A phenylalanine on one of the target's strands sat in the middle of this site, with side chains from the second and third helices of a 72-residue minibinder gathered around it. The target was a GDYXXLXY protein from Bacteroidota, possibly just one domain of it.

Target sequence: MKKYKKIIITLNCALVLIGFNYSIYKNEKLLDGTEVVLFELAPRDPRSLMQGDYMVLNYSNSDIREEDNVSSRGYMVFELDDNRIGHKLRIQEDKEPLNQNEYLLKYTKRNNWSINFGAESYFFQEGHADHYANAKFGALKIDEDGNSLLIGLYNEKLEKINVEEQK

Starting binder: HFLSKKERKKLEKQIIRQIEFFNPEQGKYAVKAVKKAVKNGDYQKLYEIADVVPEQMRLPIIFYIIFLLLNQ

This is the structural model for those sequences.
Amino acid sequence: MKKYKKIIITLNCALVLIGFNYSIYKNEKLLDGTEVVLFELAPRDPRSLMQGDYMVLNYSNSDIREEDNVSSRGYMVFELDDNRIGHKLRIQEDKEPLNQNEYLLKYTKRNNWSINFGAESYFFQEGHADHYANAKFGALKIDEDGNSLLIGLYNEKLEKINVEEQK
Amino acid sequence: HFLSKKERKKLEKQIIRQIEFFNPEQGKYAVKAVKKAVKNGDYQKLYEIADVVPEQMRLPIIFYIIFLLLNQ
């Protein structure tokens, strides 16, 4: 019995290490090779910001209806305009069909009325929340498979919101 | 088994590296938010942070929370 317990513990440790290495590899590839896409944020009351640490982001494209029977995971198909703003075309379970000039963003279903893209929070330096009150877009790097990473927030003039750390 | 002070610092650096690799700038501030909430004993805030972080960051963040609570 000791032998099997030791083997089970070793196997669990190996699985955790493999998972971390795979996650790191995916994110490094995404950060290196992708262009930024802007997704419009839904209007929000500034008083709903979490005090001091982060803000919750709601994307205009994340709304769905219960009768649409959206699958628990899948893809939002979108197109890009000249300003690199992503506009939702449809939700689908599979990567296909995909026409020319159409792109994929992976989602998971949050509930019967919304989906998540994995970009629903933005952390910042304590005390800087007011600098982000005018955020209108979330800026994502997206690869060809629809994997994404939130890298910043943009204002209504399509300018990245930059705040220097307090010295 | 208690870890030495040196071993704890090495492990902490490794965990933080994993968090920051997923999103360097966001990871930095998420780490700061977790450290502040642990220092203040704000367990509700810790739950909220673990819930709102991106999926890619969630396991490293939860592990960091546990690490900090065990080493208070």
């Amino acid at each position: 019995m000791k032998k099997y317990k030791k083997i089970i513990i070793t196997l669990n440790c190996a699985l955790v290490l493999i998972g971390f290495n795979y996650s790191i590899y995916k994110n490094e590839k995404l950060l290196d090779g992708t262009e930024v896409v802007l997704f419009e944020l839904a209007p929000r009351d500034p008083r709903s910001l979490m005090q001091g640490d982060y803000m919750v982001l709601n994307y205009s494209n994340s709304d769905i209806r219960e009768e649409d029977n959206v699958s628990s995971r899948g893809y939002m198909v979108f197109e890009l305009d000249d300003n690199r703003i992503g506009h939702k075309l449809r939700i689908q379970e599979d990567k296909e069909p995909l026409n020319q000039n159409e792109y994929l963003l992976k989602y998971t279903k949050r509930n019967n009325w919304s989906i998540n893209f994995g970009a629903e929070s933005y952390f910042f330096q304590e005390g800087h929340a007011d600098h982000y009150a005018n955020a209108k877009f979330g800026a994502l790097k997206i690869d060809e498979d629809g994997n994404s990473l939130l890298i910043g927030l943009y204002n209504e003039k399509l300018e990245k919101i930059n705040v220097e750390e307090q010295k | 088994h208690f870890l030495s002070k040196k071993e704890r610092k090495k492990l902490e650096k490794q965990i933080i590296r994993q968090i920051e690799f997923f999103n360097p700038e966001q990871g930095k501030y998420a780490v700061k938010a977790v450290k502040k909430a642990v220092k203040n004993g704000d367990y509700q805030k810790l739950y909220e942070i673990a819930d709102v972080v991106p999926e890619q960051m969630r396991l490293p963040i939860i592990f960091y929370i546990i690490f900090l609570l065990l080493n208070q």

That phenylalanine was target F123. Each variant carried one mutation in the template, meaning the best binder so far. All structures and binding effects here were computed rather than measured, so however plausible, they remain predictions.

## Variant 1: position 21

Binder F21, in helix 1, rested against target I24. Under F to K at position 21, the predicted interface became neither stronger nor weaker, and the template stayed as it was. Lysine still lay against I24, suggesting that its aliphatic stem could stand in for the ring.

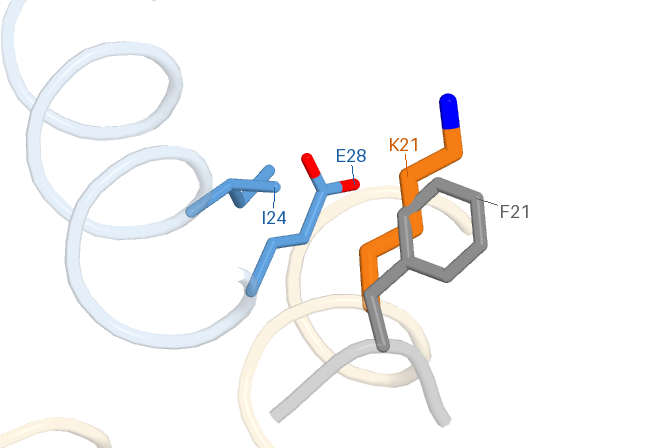
F to K at position 21, with the old side chain gray, the new one orange, and target I24 and E28 blue. The close-ups each come from a single predicted structure, whose polar contacts are dashed; the text counts only contacts that most of the models share.

## Variant 2: position 53

V to L at position 53 enlarged a binder loop residue touching target F123. This variant was predicted to bind worse. Leucine kept the contact, but binder Q26 came off that ring and binder K36 lost its salt bridge to target D53. The extra bulk may have displaced its neighbours.

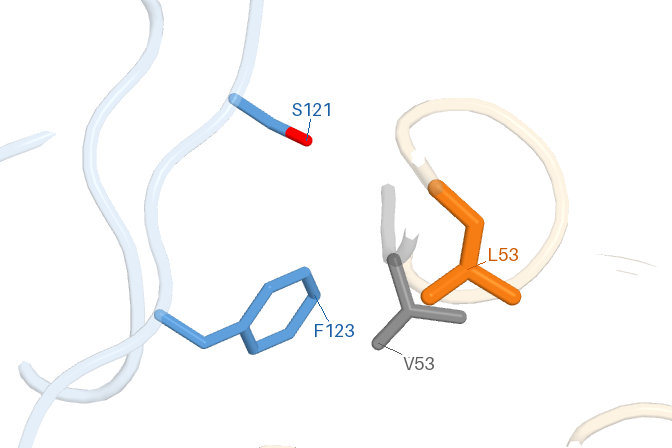
V to L at position 53, with target S121 and F123.

## Variant 3: position 33

Binder A33, in helix 2, was tucked against target D53 and F123. As for A to G at position 33, the modelled binding was looser. Glycine only grazed D53 and no longer reached F123. Removing the methyl probably left a gap, and glycine may also have weakened the helix.

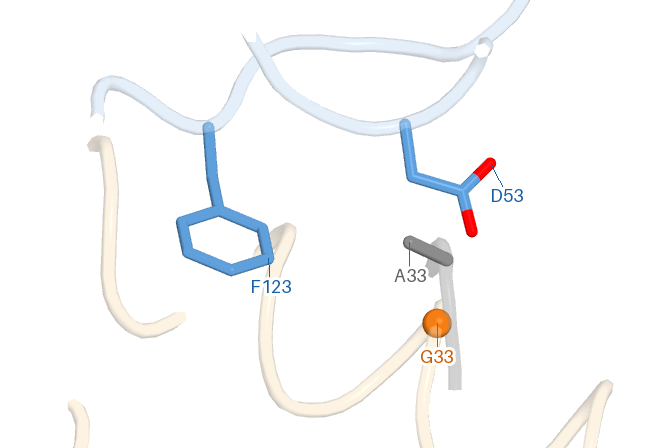
A to G at position 33, with target D53 and F123.

## Variant 4: position 22

F to E at position 22 replaced a binder loop residue lying against S23 and N27 of a target helix. The takeaway was that predicted binding deteriorated. Glutamate hydrogen-bonded to those same residues, which perhaps did not repay the lost ring and the cost of stripping water from a charge.

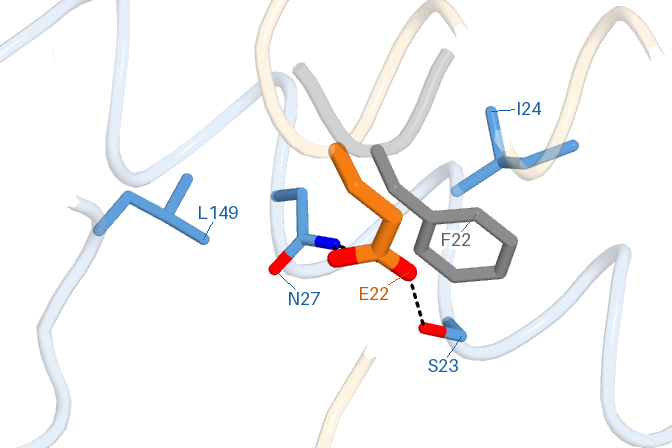
F to E at position 22, with target S23, I24, N27 and L149.

## Variant 5: position 25

Binder E25, in helix 2, only brushed target Y122 and I151. Relative to the template, E to M at position 25 made the computed interaction neither stronger nor weaker, and it was not kept. Methionine just skimmed target E165, so apparently neither side chain contributed much.

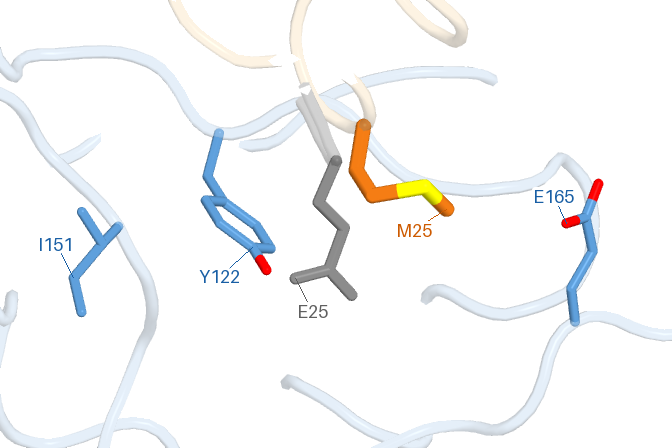
E to M at position 25, with target Y122, I151 and E165.

## Variant 6: position 36

Binder K36, in helix 2, formed salt bridges with target D53 and E126 and lay along the latter. Under K to R at position 36, the predicted interface became stronger, and this variant became the template. Arginine kept these contacts, while binder E48 gained a hydrogen bond to target Y54. The broader guanidinium group may have spanned the carboxylates more comfortably.

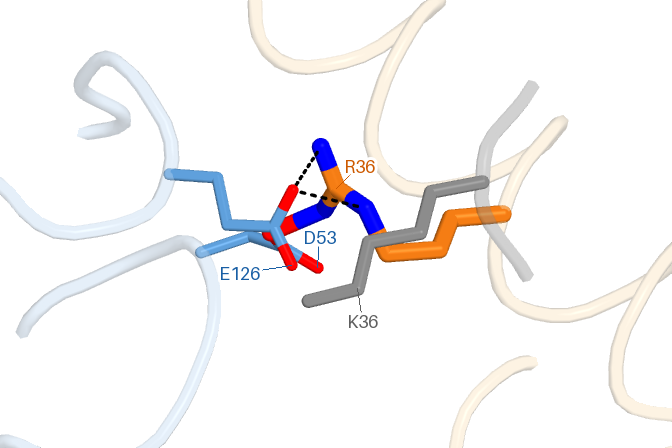
K to R at position 36, with target D53 and E126.

## Variant 7: position 7

E to Y at position 7 changed a helix 1 residue with no lasting contact with the target. The variant was expected to bind worse. Tyrosine found no steady partner either, and the hydrogen bond from binder E48 to target Y54 disappeared. The local contacts did not explain this result.

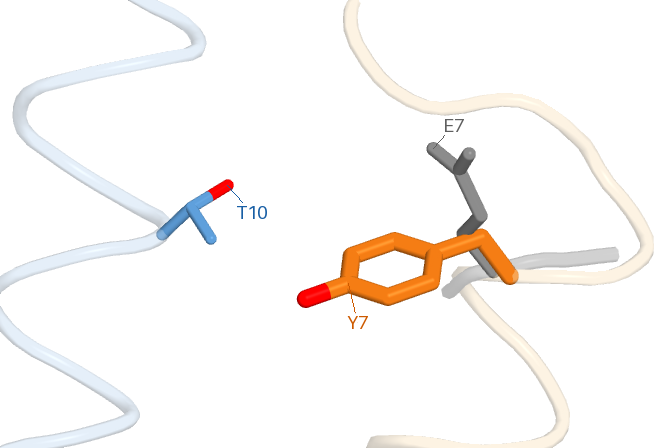
E to Y at position 7, with target T10 and the old binder laid onto the new pose.

## Variant 8: position 22

In the current template, binder F22 merely grazed target L149. As for F to V at position 22, the modelled binding was looser. Valine met target S23 and I24, and its backbone hydrogen-bonded to target N27, but binder N23 lost its bond to the backbone of target L150. The branched residue may have rearranged the loop at its neighbour's expense.

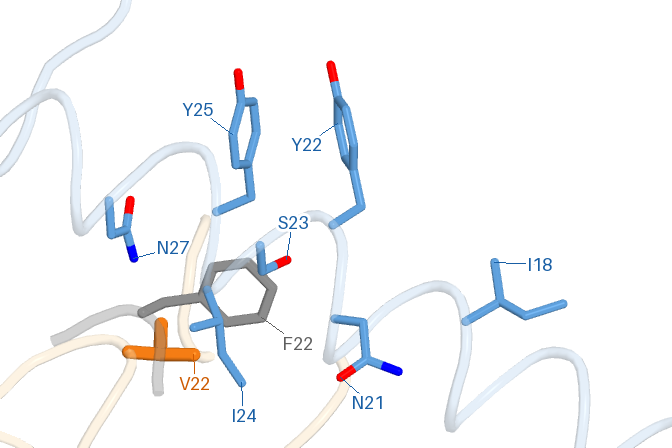
F to V at position 22, with target residues including S23, I24 and N27.

## Variant 9: position 33

A to L at position 33 enlarged the side chain facing target D53 and F123. The upshot was that predicted binding deteriorated. Leucine additionally reached target Y54, but the binder shifted and its I49 lost contact with F123. Taken with the glycine result, this suggested a space about the size of a methyl group.

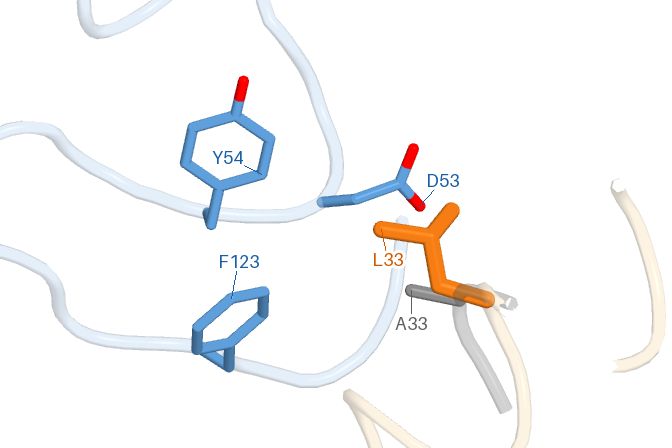
A to L at position 33, with target D53, Y54 and F123.

## Variant 10: position 52

Binder V52, in helix 3, touched target Y54, S121 and F123, and its backbone hydrogen-bonded to S121. Relative to the template, V to I at position 52 made the computed interaction stronger, and it was carried forward with R36. Isoleucine kept the Y54 and S121 interactions and traded F123 for target V56, while binder D51 gained a salt bridge to target R110. The added carbon probably fitted this stretch of sheet better.

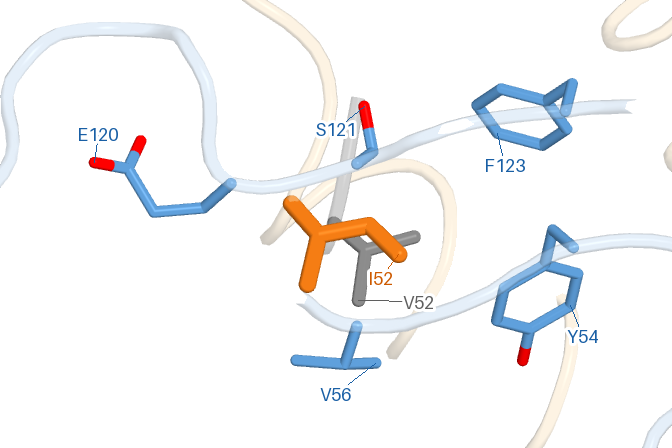
V to I at position 52, with target Y54, V56, S121 and F123.

## Variant 11: position 30

Binder A30, in helix 2, sat against target F123. Under A to M at position 30, the predicted interface became weaker. Methionine still touched the ring, but binder Q26 no longer did, and binder K45 came away from target Y54. The longer side chain likely crowded an already filled space.

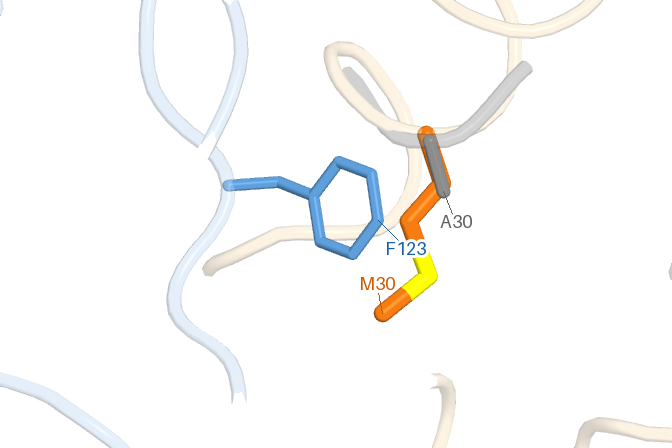
A to M at position 30, with target F123.

## Variant 12: position 18

Q to L at position 18 altered a helix 1 residue resting on target L17 and F20. This variant was predicted to bind far worse. Leucine contacted target V16 instead, the pose changed, and binder F22 lost its contact with target L149. Leucine may have favored a different alignment against the target, though the contacts hardly accounted for so large a loss.

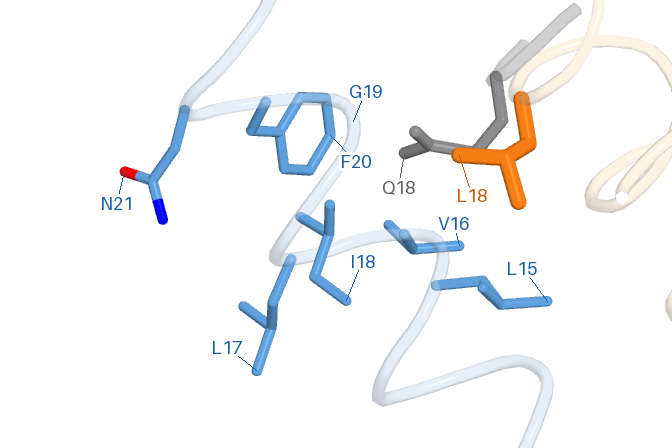
Q to L at position 18, with target residues including V16, L17 and F20.

## Variant 13: position 22

Binder F22 now leaned on target L149. With F to R at position 22, the modelled binding was far looser. Arginine hydrogen-bonded to the backbone of target F20, and its own backbone to target N27, but its packing against L149 was gone, as was that of binder Q26 against target F123. Reaching for the target helix may have pulled the loop out of place.

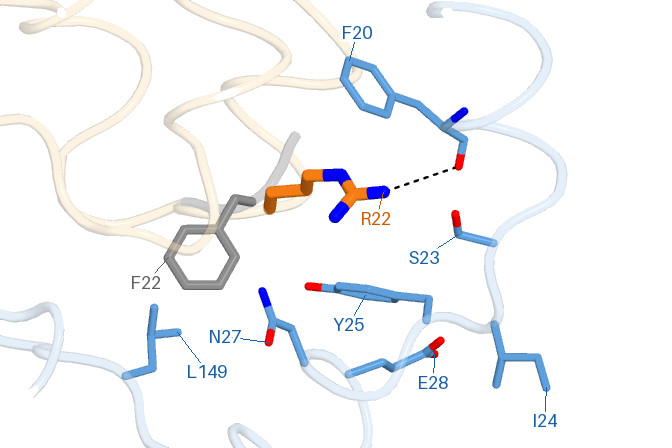
F to R at position 22, with target residues including F20, N27 and L149.

## Variant 14: position 22

F to P at position 22 again removed the ring that lay on target L149. The takeaway was that predicted binding improved, and P22 joined R36 and I52 in the template. Proline scarcely reached L149, while binder E48 gained contact with target V56. Since proline restricts the backbone, the benefit plausibly came from holding the loop in a suitable shape.

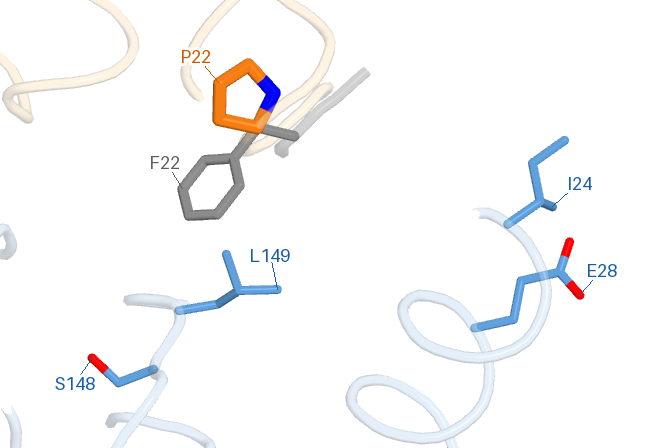
F to P at position 22, with target I24, E28, S148 and L149.

## Variant 15: position 26

Binder Q26, in helix 2, lay across target Y122 and F123 and hydrogen-bonded to the F123 backbone. Relative to the template, Q to L at position 26 made the computed interaction far weaker. Leucine retained only Y122, and binder E48 and I52 left target V56. Losing the amide probably left a backbone group on the target strand without its partner.

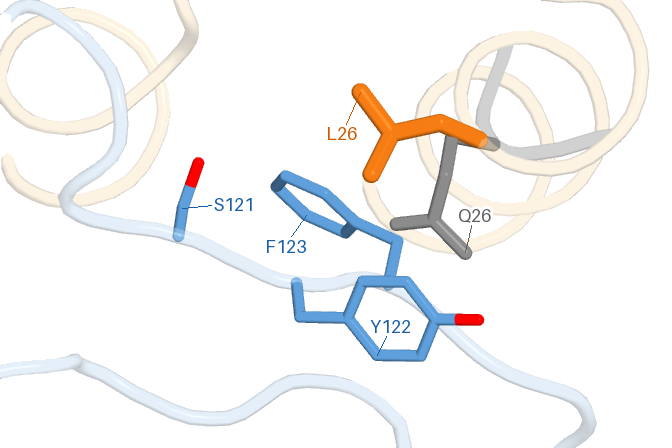
Q to L at position 26, with target S121, Y122 and F123 and the old binder laid onto the new pose.

## Variant 16: position 29

Binder Y29, in helix 2, covered target F123, F124 and Q125. Under Y to V at position 29, the predicted interface became much weaker. Valine touched the same residues plus target D53, but the binder moved, separating its N23 from target L150 and its K28 from target E165. A small side chain presumably could not cover that surface without dragging the helix along.

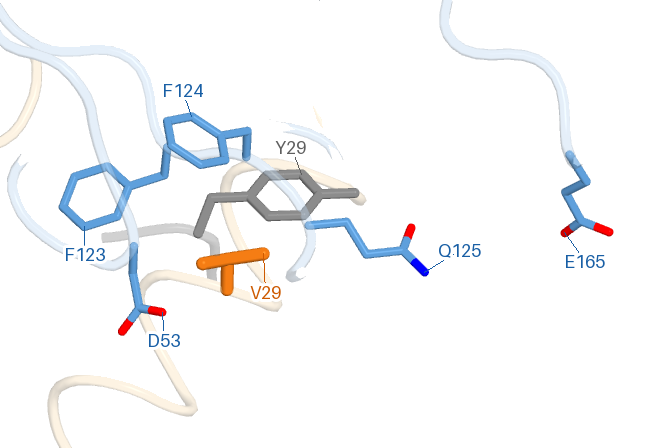
Y to V at position 29, with target D53, F123, F124, Q125 and E165.

## Variant 17: position 26

Q to V at position 26 replaced the glutamine that touched target Y122 and F123 and bonded to the latter's backbone. This variant was expected to bind far worse. Valine still touched these aromatic residues, but the hydrogen bond was gone and the pose shifted. Together with leucine, it argued that hydrophobic contact could not substitute for the amide.

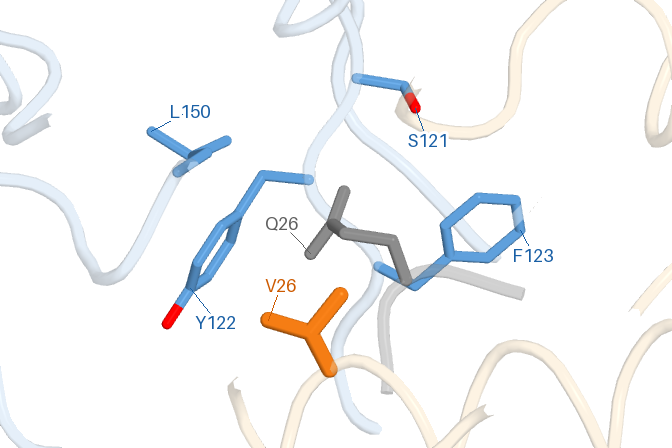
Q to V at position 26, with target S121, Y122, F123 and L150.

## Variant 18: position 36

Binder R36 bridged target D53 and E126. As for R to H at position 36, the modelled binding was much like the template's, and arginine stayed. The shorter, mostly neutral histidine hardly reached either carboxylate. The contacts did not explain this tolerance, which cast doubt on salt bridges as the reason for arginine's earlier gain.

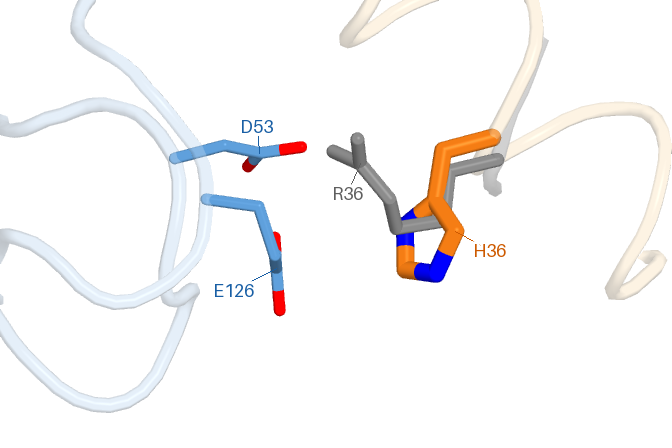
R to H at position 36, with target D53 and E126.

## The resulting binder

The best design combined K to R at position 36, V to I at position 52 and F to P at position 22. It was predicted to bind far better than the starting binder, and its interface was modelled with confidence.

Final binder: HFLSKKERKKLEKQIIRQIEFPNPEQGKYAVKAVKRAVKNGDYQKLYEIADIVPEQMRLPIIFYIIFLLLNQ

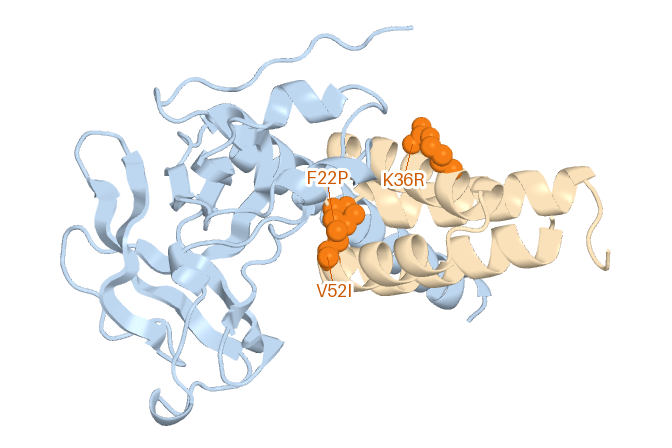
The whole final complex, with the target pale blue, the binder pale orange and the side chains that differ from the start as orange spheres.

## What this target wants

The predictions favored a close fit around target F123. On binder helix 2, that meant glutamine at 26 to hydrogen-bond with the target backbone, a broad aromatic tyrosine at 29, and alanines at 30 and 33. Binder I49 and V53 completed the enclosure. Beside it, isoleucine was preferred to valine at binder position 52, where it reached target Y54 and V56, and proline did best at loop position 22, next to the bond from binder N23 to target L150.

Around the rim, binder K28, R36 and K45 paired with acidic target residues, and binder D51 and E55 with target R110 and R73. Of these, only position 36 was varied: arginine outdid lysine, but histidine did about as well, so a full positive charge there seemed optional. Binder positions 21 and 25 each tolerated the one mutation tried.

The predictions disfavored extra bulk at binder positions 30, 33 and 53, glycine at 33, glutamate or valine at 22 and, for unclear reasons, tyrosine at 7. The largest predicted losses came from aliphatic replacements for binder Q18, Q26 or Y29, and from arginine at 22.